# Varying a nanobody against a YpoC-like protein

The target was a YpoC-like domain-containing protein from Bacillales, and the binder was a nanobody of 121 residues.

Target sequence: MNIDAITKEKIDEWFAEWALLEAQIHAAHQARNGKAKGLMEEAIRLFERLVNEAGEEVLPINGVERLTFIKTKPGQYACYRQIDELFKETKKRTARLRLQATKR

Starting nanobody: EVQLVESGGRLVRTGGSLRLSCAASGRGFIIANTGWFRQAPGKEREVVAAIHVPSGVTWHADFVKGRFTISRDNAKNTVYLQMNSLKPEDTAVYYCAARQRFSDGGIKLYWGQGTQVTVSS

Folding the sequences together gives this model.
């Protein structure tokens, strides 16, 4: 629904913030410094706001269930891997939906 | 109104060094999650280095590891990118982007206007 009103610049801003968070979460896990959980909580909030602004159509298959699982153990490395996949899939879906909207 | 101001970009020779600065202006804007991005002509914008100021976690892209270092001066609300051993392929417009510390988790990054770095043979 809202994807028609969202500019490419806004989408680029969303994924630029994820790029920063993703790099930092990866570094936190490599350092074993205990800081990944807080960064992941920021990433979860970013993902939820992205979906709220762009609309549910951008959610990947089983996106709600996957995010719910991530929220149970956000400090786990596996959950970082899973949210990274959600962001990647959502980026692709968002791009596809925008292209379809501009052809209409 | 919030402004990010980059400075320090210029023409340098291969092997040279530069320090880029990103300072936030505006009442109440405190830099939190910050990164340096670059964009060369005909290429996509790419993240070079990042710092999460509340946690102190930093990250550097593999293509700049050992050469570039991101850092922060909390007293000046300023983030730096120290660039050493510069190569012609580092030629790009460098942008800083930052999120405000006390944001409610919004997805707004603030961007500077960019500063040109040109590395000659």
């Amino acid at each position: 629904m809202n994807i028609d009103a969202i500019t490419k610049e806004k989408i680029d801003e969303w994924f630029a913030e994820w790029a920063l968070l993703e790099a930092q979460i990866h570094a936190a896990h490599q350092a074993r410094n205990g800081k990944a959980k807080g960064l992941m909580e920021e990433a979860i909030r970013l993902f939820e706001r992205l979906v709220n602004e762009a609309g549910e159509e951008v959610l990947p298959i089983n996106g709600v269930e996957r995010l719910t699982f991530i929220k149970t153990k956000p400090g786990q490395y596996a959950c970082y891997r899973q949210i990274d996949e959600l962001f990647k899939e959502t980026k692709k879906r968002t791009a596809r939906l925008r292209l379809q909207a501009t052809k209409r | 109104e919030v402004q990010l101001v980059e400075s320090g970009g210029r023409l340098v020779r291969t092997g040279g060094s530069l320090r880029l600065s990103c300072a936030a202006s505006g009442r109440g804007f405190i830099i939190a999650n910050t990164g340096w991005f670059r964009q060369a002509p005909g290429k996509e914008r790419e993240v070079v280095a990042a710092i999460h100021v509340p946690s102190g976690v930093t990250w550097h892209a593999d293509f700049v590891k050992g050469r570039f270092t991101i850092s922060r001066d909390n007293a000046k609300n300023t983030v730096y990118l120290q660039m050493n051993s510069l190569k012609p392929e580092d030629t790009a417009v460098y942008y800083c982007a930052a999120r405000q510390r006390f944001s409610d988790g919004g997805i707004k990054l603030y961007w500077g206007q960019g500063t040109q770095v040109t590395v000659s043979s």

Binding was never measured, and every structure and outcome here came from computational prediction. Residues are numbered sequentially along each chain, without an antibody numbering scheme.

The starting design lay against a mostly helical surface. Its CDR2 gathered around target Gln24: Ala50, His52 and Val57 packed against that residue, while the Ile51 backbone and Asn33 of CDR1 hydrogen-bonded to it. Binder His52 also hydrogen-bonded to target Glu42, Ser55 made a backbone hydrogen bond with target Lys35, and Trp59 rested on target Ala23. The framework residues Phe37 and Trp111 covered target Ala16, with Phe37 and Asn33 also meeting target Leu20.

In CDR3, Arg99 formed salt bridges with target Glu17 and Glu42, Ile107 lay against target Trp14, Leu46 and Arg49, and Leu109 met target Ala16 and Glu17. This design served as the first lead, and each step was made from the current lead and compared with it. All mutations were in the binder.

Step 1. Thr58Met left the modelled interface essentially unchanged. In this CDR2 position, threonine and methionine both only grazed target Ala27, so the longer side chain found no new surface to cover. A few contacts changed elsewhere, and the mutation was not kept.

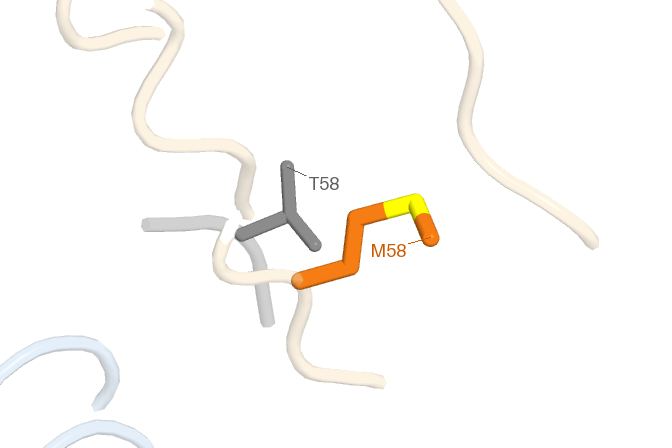
Thr58Met is shown with the old side chain in gray and the new one in orange; target residues, blue in close-ups, are too distant to appear here. The close-ups each come from a single predicted structure, whose polar contacts are dashed; some don't hold up in repeat predictions, and the text doesn't count them.

Step 2. With Gly106Ser, the modelled interface held level. The CDR3 glycine had brushed target Arg49, whereas serine had no lasting partner. The pose shifted, adding a salt bridge from binder Glu44 to target Lys91 but removing the hydrogen bond from binder Asn33 to target Gln24. These changes may have offset each other, and the lead stayed.

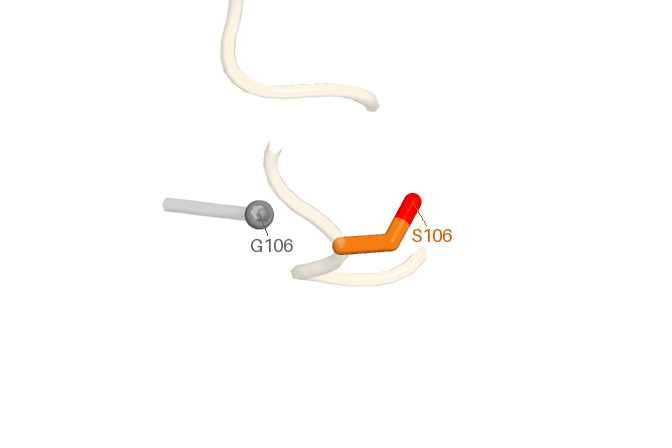
Gly106Ser is shown with the old binder laid onto the new pose and no target residue near enough to draw.

Step 3. Gly105Glu and Leu109His together made the modelled interface deteriorate sharply, and both were dropped. Gly105 had only skimmed target Arg49, while Leu109 had packed against target Ala16 and Glu17. The variant could not be placed reliably. A more polar residue at 109 may have spoiled that packing, although the two effects could not be separated.

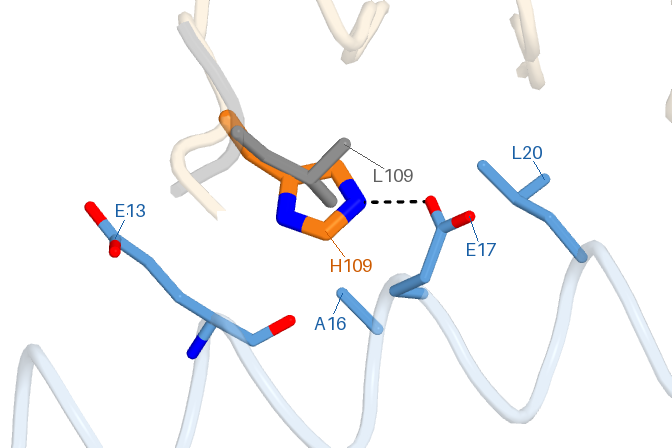
Leu109His is shown with target Glu13, Ala16, Glu17 and Leu20.

Step 4. Trp59Met made no appreciable difference to the modelled interface and was not retained. Methionine lay against target Ala23 as tryptophan had, suggesting that this small nonpolar spot did not require an aromatic ring. Elsewhere, binder Val47 and Val57 reached target Ala19 and Ala27, respectively, while binder His52 let go of target Glu42.

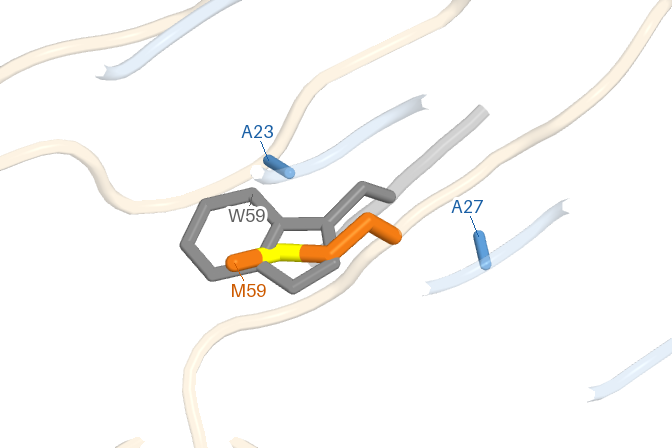
Trp59Met is shown beside target Ala23 and Ala27.

Step 5. After Thr34Met in CDR1, the modelled interface was about as good as before. Threonine had made glancing contact with target Leu20 and Gln24, and methionine did so only with Leu20. Other binder residues gained packing against target Ala19 and Ala27 but lost hydrogen bonds to target Glu42 and Lys35. The current lead stood.

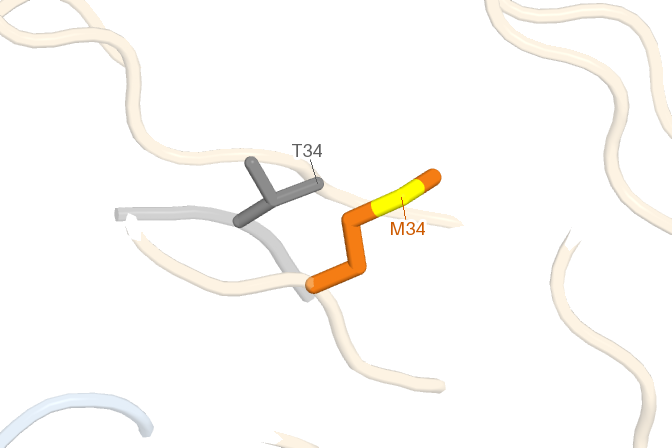
Thr34Met is shown with no target residue within drawing distance.

Step 6. Gly105Asp had a neutral effect on the modelled interface and was set aside. An acidic side chain near target Arg49 could in principle form a salt bridge, but aspartate remained as marginal a contact as glycine. Tolerance of an acid here suggested that Leu109His had been the more damaging change in step 3.

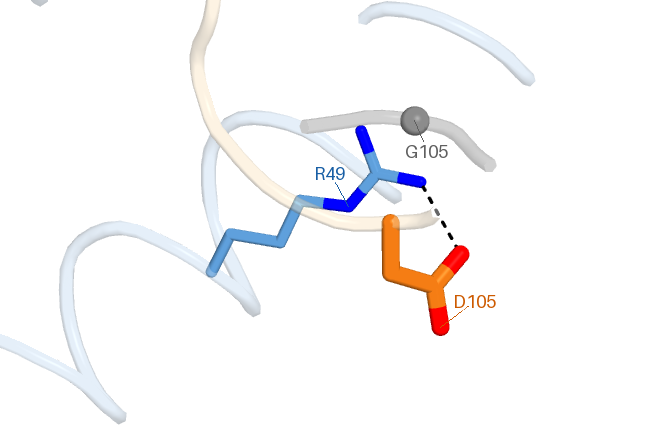
Gly105Asp is shown near target Arg49, with the old binder laid onto the new pose.

Step 7. Pairing Val57Trp with Ile107His neither improved nor worsened the modelled interface. In a shifted pose, position 57 exchanged target Gln24, Lys35 and Leu39 for Ala27, Gln30 and Ala31. His107 gave up the isoleucine's contacts with target Trp14, Leu46 and Arg49 and merely brushed Glu17. New packing may have compensated for the losses, and neither mutation was kept.

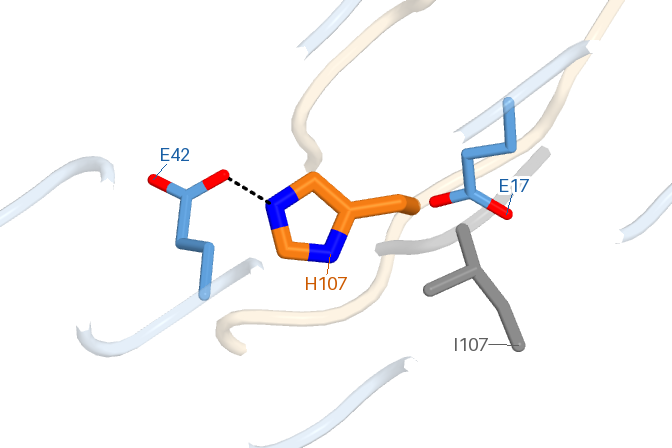
Ile107His is shown with target Glu17 and Glu42, the old binder overlaid on the new pose.

Step 8. With Ala50Val and Gly105Ala, the modelled interface deteriorated, so the lead was unchanged. Ala50 had sat against target Gln24, and the variant had no dependable pose from which to read new contacts. Since position 105 had accepted aspartate, crowding by the branched valine at 50 was the likelier cause, though it was not tested alone.

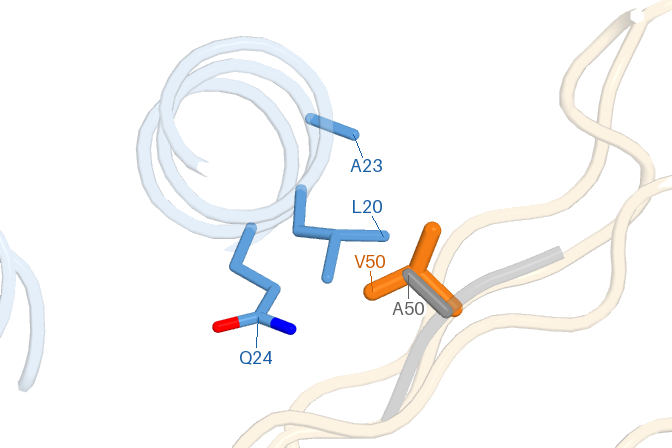
Ala50Val is shown with target Leu20, Ala23 and Gln24.

Step 9. Ile107Val and Leu109Phe improved the modelled interface greatly. Phenylalanine kept the leucine's contacts with target Ala16 and Glu17 and extended to Glu13, one helical turn away. A broad ring can cover both an alanine and the nonpolar stems of glutamates, which may explain the gain. Val107 lost the isoleucine's packing and only grazed target Glu17, while binder His52 lost its hold on target Glu42. The credit belonged to the pair, and both were carried forward.

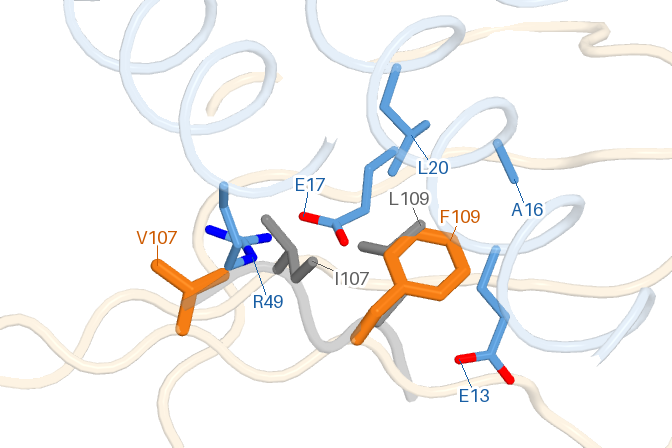
Ile107Val and Leu109Phe are shown with target Glu13, Ala16, Glu17, Leu20 and Arg49, the old binder laid onto the new pose.

Step 10. Adding Ala32Ile and Thr58Ile improved the modelled interface, and this variant became the current lead. Position 32 went from no stable contact to a faint one with target Glu42, and position 58 still only skimmed target Ala27. Binder His52 regained its packing and hydrogen bond with target Glu42, and the backbone hydrogen bond between binder Ser55 and target Lys35 returned, though some packing was lost elsewhere. The isoleucines' own contacts did not explain the benefit, which may have been indirect.

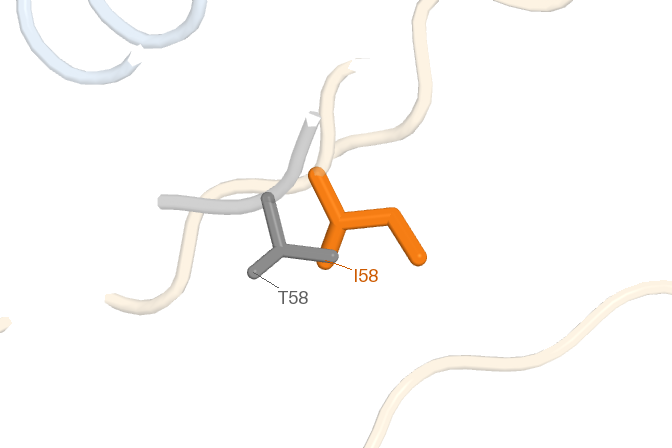
Thr58Ile is shown with no target residue close enough to include.

Step 11. Arg99Glu, combined with the reversion Phe109Leu, caused a large deterioration of the modelled interface. Arginine had formed salt bridges with target Glu17 and Glu42, whereas glutamate put a negative charge beside both. Leucine gave up the contact with target Glu13. Repulsion and reduced packing were both plausible causes, and the pair was discarded.

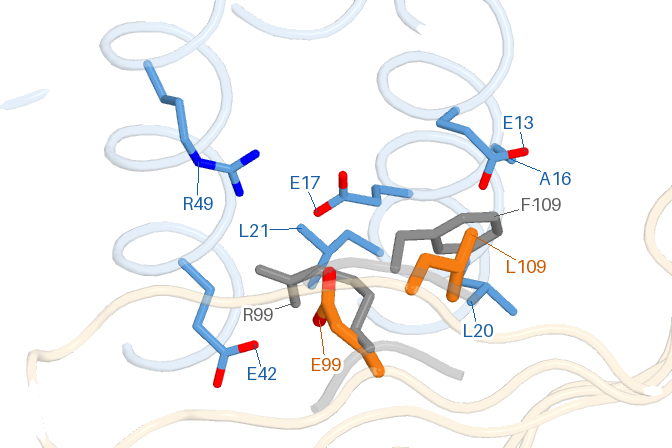
Phe109Leu and Arg99Glu are shown among target residues including Glu13, Ala16, Glu17, Glu42 and Arg49.

Step 12. Under Trp59Thr and Phe109Asn, the modelled interface deteriorated severely. Trp59 had covered target Ala23 and Ala27, and Phe109 had covered target Glu13, Ala16 and Glu17. With small polar residues replacing both rings, no trustworthy pose emerged, probably because too much nonpolar surface had gone. The lead kept both rings.

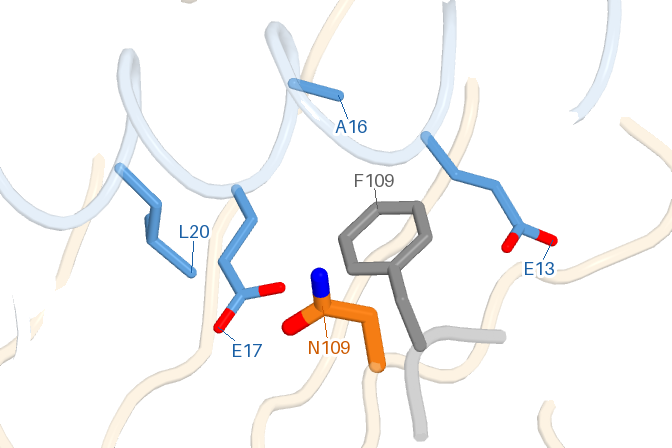
Phe109Asn is shown with target Glu13, Ala16, Glu17 and Leu20.

Step 13. Gly35Tyr with Ala50Thr led to a steep deterioration of the modelled interface and was not adopted. Gly35 had lain just within reach of target Leu20, and Ala50 against target Gln24. The variant's placement was too uncertain to assign contacts. As in step 8, a larger side chain may not have fitted where the binder approached the helix closely.

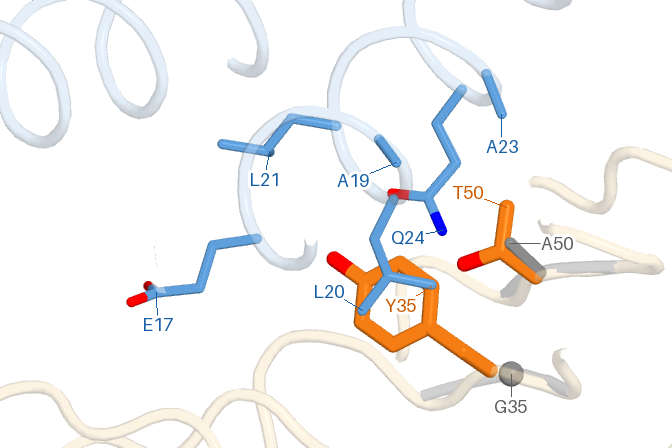
Ala50Thr and Gly35Tyr are shown near target residues including Leu20, Ala23 and Gln24, with the variant laid onto the earlier pose.

Step 14. Ser55Tyr left the modelled interface on a par with the current lead and was not taken up. Serine's backbone hydrogen bond with target Lys35 gave way to one with the target's own Asn33, and the ring lay against target Lys35, Gly38 and Leu39. At target Glu42, a salt bridge from binder Arg101 replaced the contacts of binder His52. The added packing brought no net benefit.

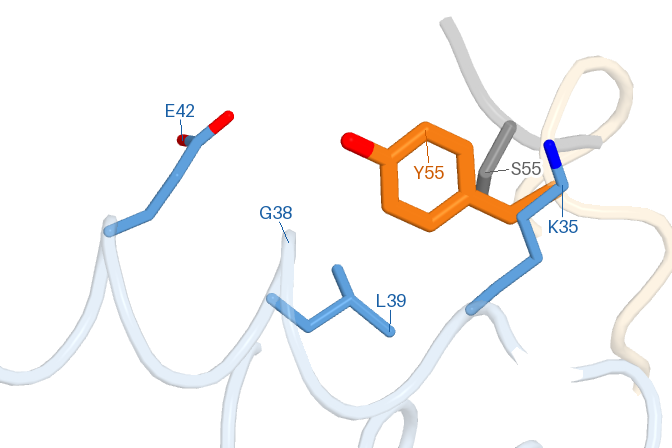
Ser55Tyr is shown with target Lys35, Gly38, Leu39 and Glu42.

Step 15. Arg99Val improved the modelled interface and was carried forward. Arginine had bridged to target Glu17 and Glu42 and packed against Leu21, but it also sat near the positive charge of target Arg49. Valine simply packed against Glu17, and binder Val107 now settled against Arg49. Relief from repulsion, or from the cost of burying a charge, may have outweighed the lost salt bridges. Mixed target charges could thus suit a neutral residue better than either arginine or glutamate.

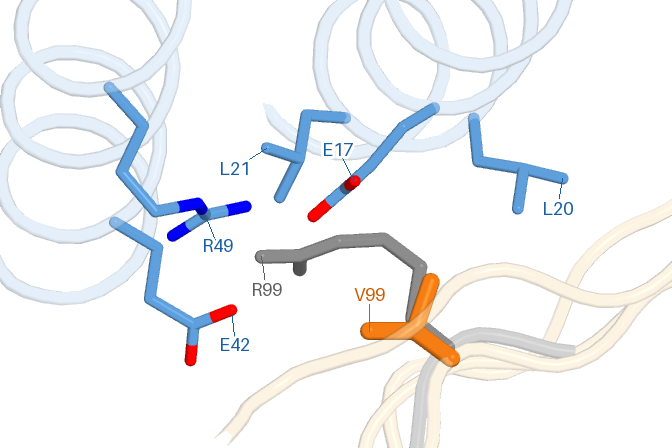
Arg99Val is shown with target Glu17, Leu20, Leu21, Glu42 and Arg49.

Step 16. Phe109Gln alone made the modelled interface deteriorate sharply. Glutamine stayed against target Glu13 and hydrogen-bonded to its backbone, but it lost the ring's packing against target Ala16 and Glu17. This step isolated the importance of position 109 and suggested that a hydrogen bond could not replace broad nonpolar cover. Phenylalanine stayed.

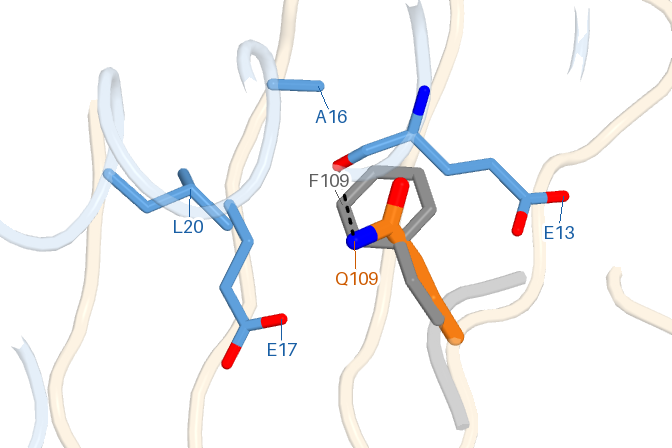
Phe109Gln is shown beside target Glu13, Ala16, Glu17 and Leu20.

Step 17. When Ile58Val was paired with Phe109Met, the modelled interface deteriorated, and the lead was retained. Position 58 remained at the fringe of target Ala27. Methionine, like leucine, covered target Ala16 and Glu17 but missed Glu13, and binder Phe37 lost contact with target Ala19. A flexible chain seemed a poorer fit than a flat ring, although Val58 may have contributed.

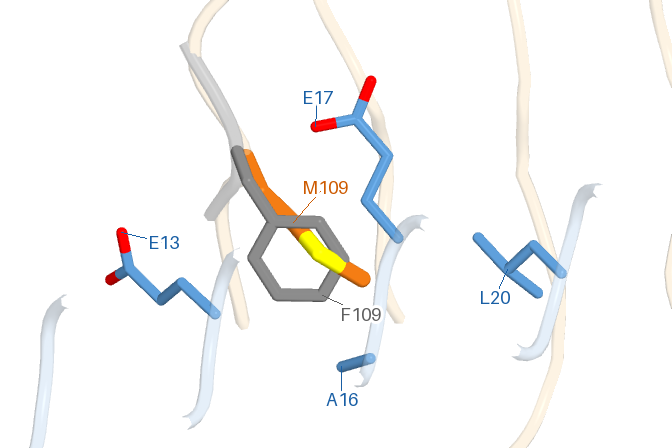
Phe109Met is shown with target Glu13, Ala16, Glu17 and Leu20.

Step 18. Asn33Thr and Ser55Gly brought a large deterioration of the modelled interface, and neither was kept. Threonine preserved the packing against target Leu20 but lost the hydrogen bond to target Gln24. Glycine retained the backbone hydrogen bond with target Lys35, while binder His52 stopped packing against target Glu42. The missing asparagine amide was one possible cause, but its hydrogen bond had vanished without a net penalty in step 2, so a more flexible CDR2 may also have mattered.

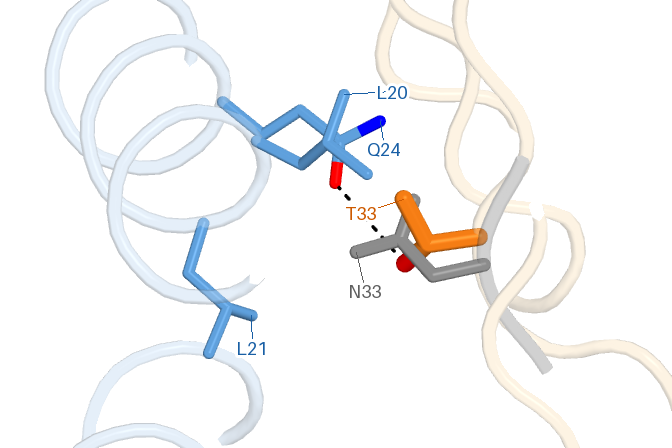
Asn33Thr is shown with target Leu20, Leu21 and Gln24.

Step 19. With Ile51Arg and Phe109Tyr, the modelled interface deteriorated greatly, leaving the current lead in place. Arginine, like isoleucine, had only slight contact with target Gln24. Tyrosine hydrogen-bonded to target Glu17 and Arg49 but no longer covered Ala16. Its hydroxyl may have drawn the ring out of position, or arginine may have disturbed the nanobody at a site that usually faces inward.

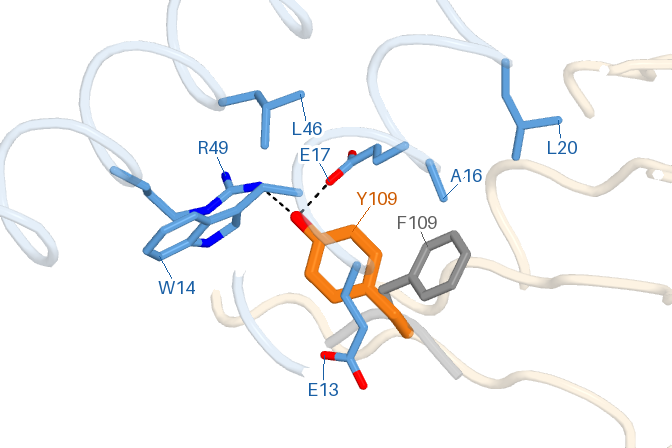
Phe109Tyr is shown among target residues including Glu13, Ala16, Glu17 and Arg49.

The best design overall was the lead from step 15, carrying Ala32Ile, Thr58Ile, Arg99Val, Ile107Val and Leu109Phe. Its modelled interface was greatly improved over the start and was predicted with confidence.

Final nanobody: EVQLVESGGRLVRTGGSLRLSCAASGRGFIIINTGWFRQAPGKEREVVAAIHVPSGVIWHADFVKGRFTISRDNAKNTVYLQMNSLKPEDTAVYYCAAVQRFSDGGVKFYWGQGTQVTVSS

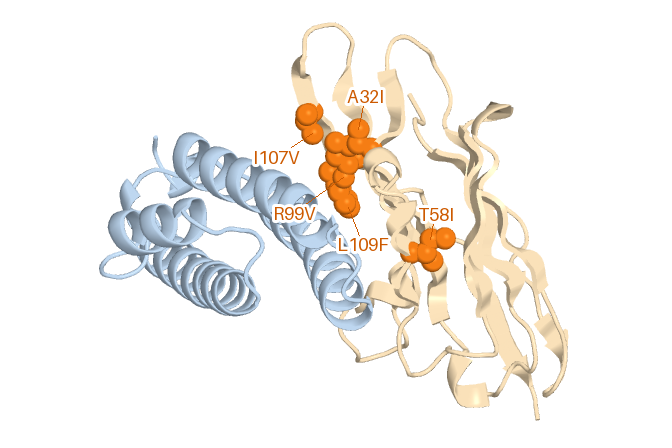
The whole final complex is shown with the target in pale blue, the binder in pale orange and the side chains that differ from the start as orange spheres.

Against this target, the predictions favored broad nonpolar cover of the helices, supported by a few hydrogen bonds. The clearest preference was for phenylalanine at binder position 109, spanning target Glu13, Ala16 and Glu17. At position 99, amid target charges of both signs, neutral valine was preferred to arginine. Binder Val107 lay against target Arg49, Phe37 covered target Ala16, Ala19 and Leu20, and Trp111 added to the cover of Ala16.

Around target Gln24, the favored binder kept a hydrogen-bonding Asn33, a small Ala50, and packing from His52 and Val57. His52 also bonded to target Glu42, Ser55 made a backbone bond with target Lys35, and Trp59 covered target Ala23 and Ala27. Binder positions 55, 57 and 59 each tolerated a bulky, uncharged alternative, and the isoleucines at 32 and 58 helped as a pair despite little direct contact.

The predictions argued against polar replacements for Phe109, even when they added hydrogen bonds. With less certainty, because the mutations came in pairs, they also disfavored leucine or methionine at 109, an acid at 99, extra bulk at 35 and 50, arginine at 51, and replacing binder Asn33 and Ser55 with threonine and glycine.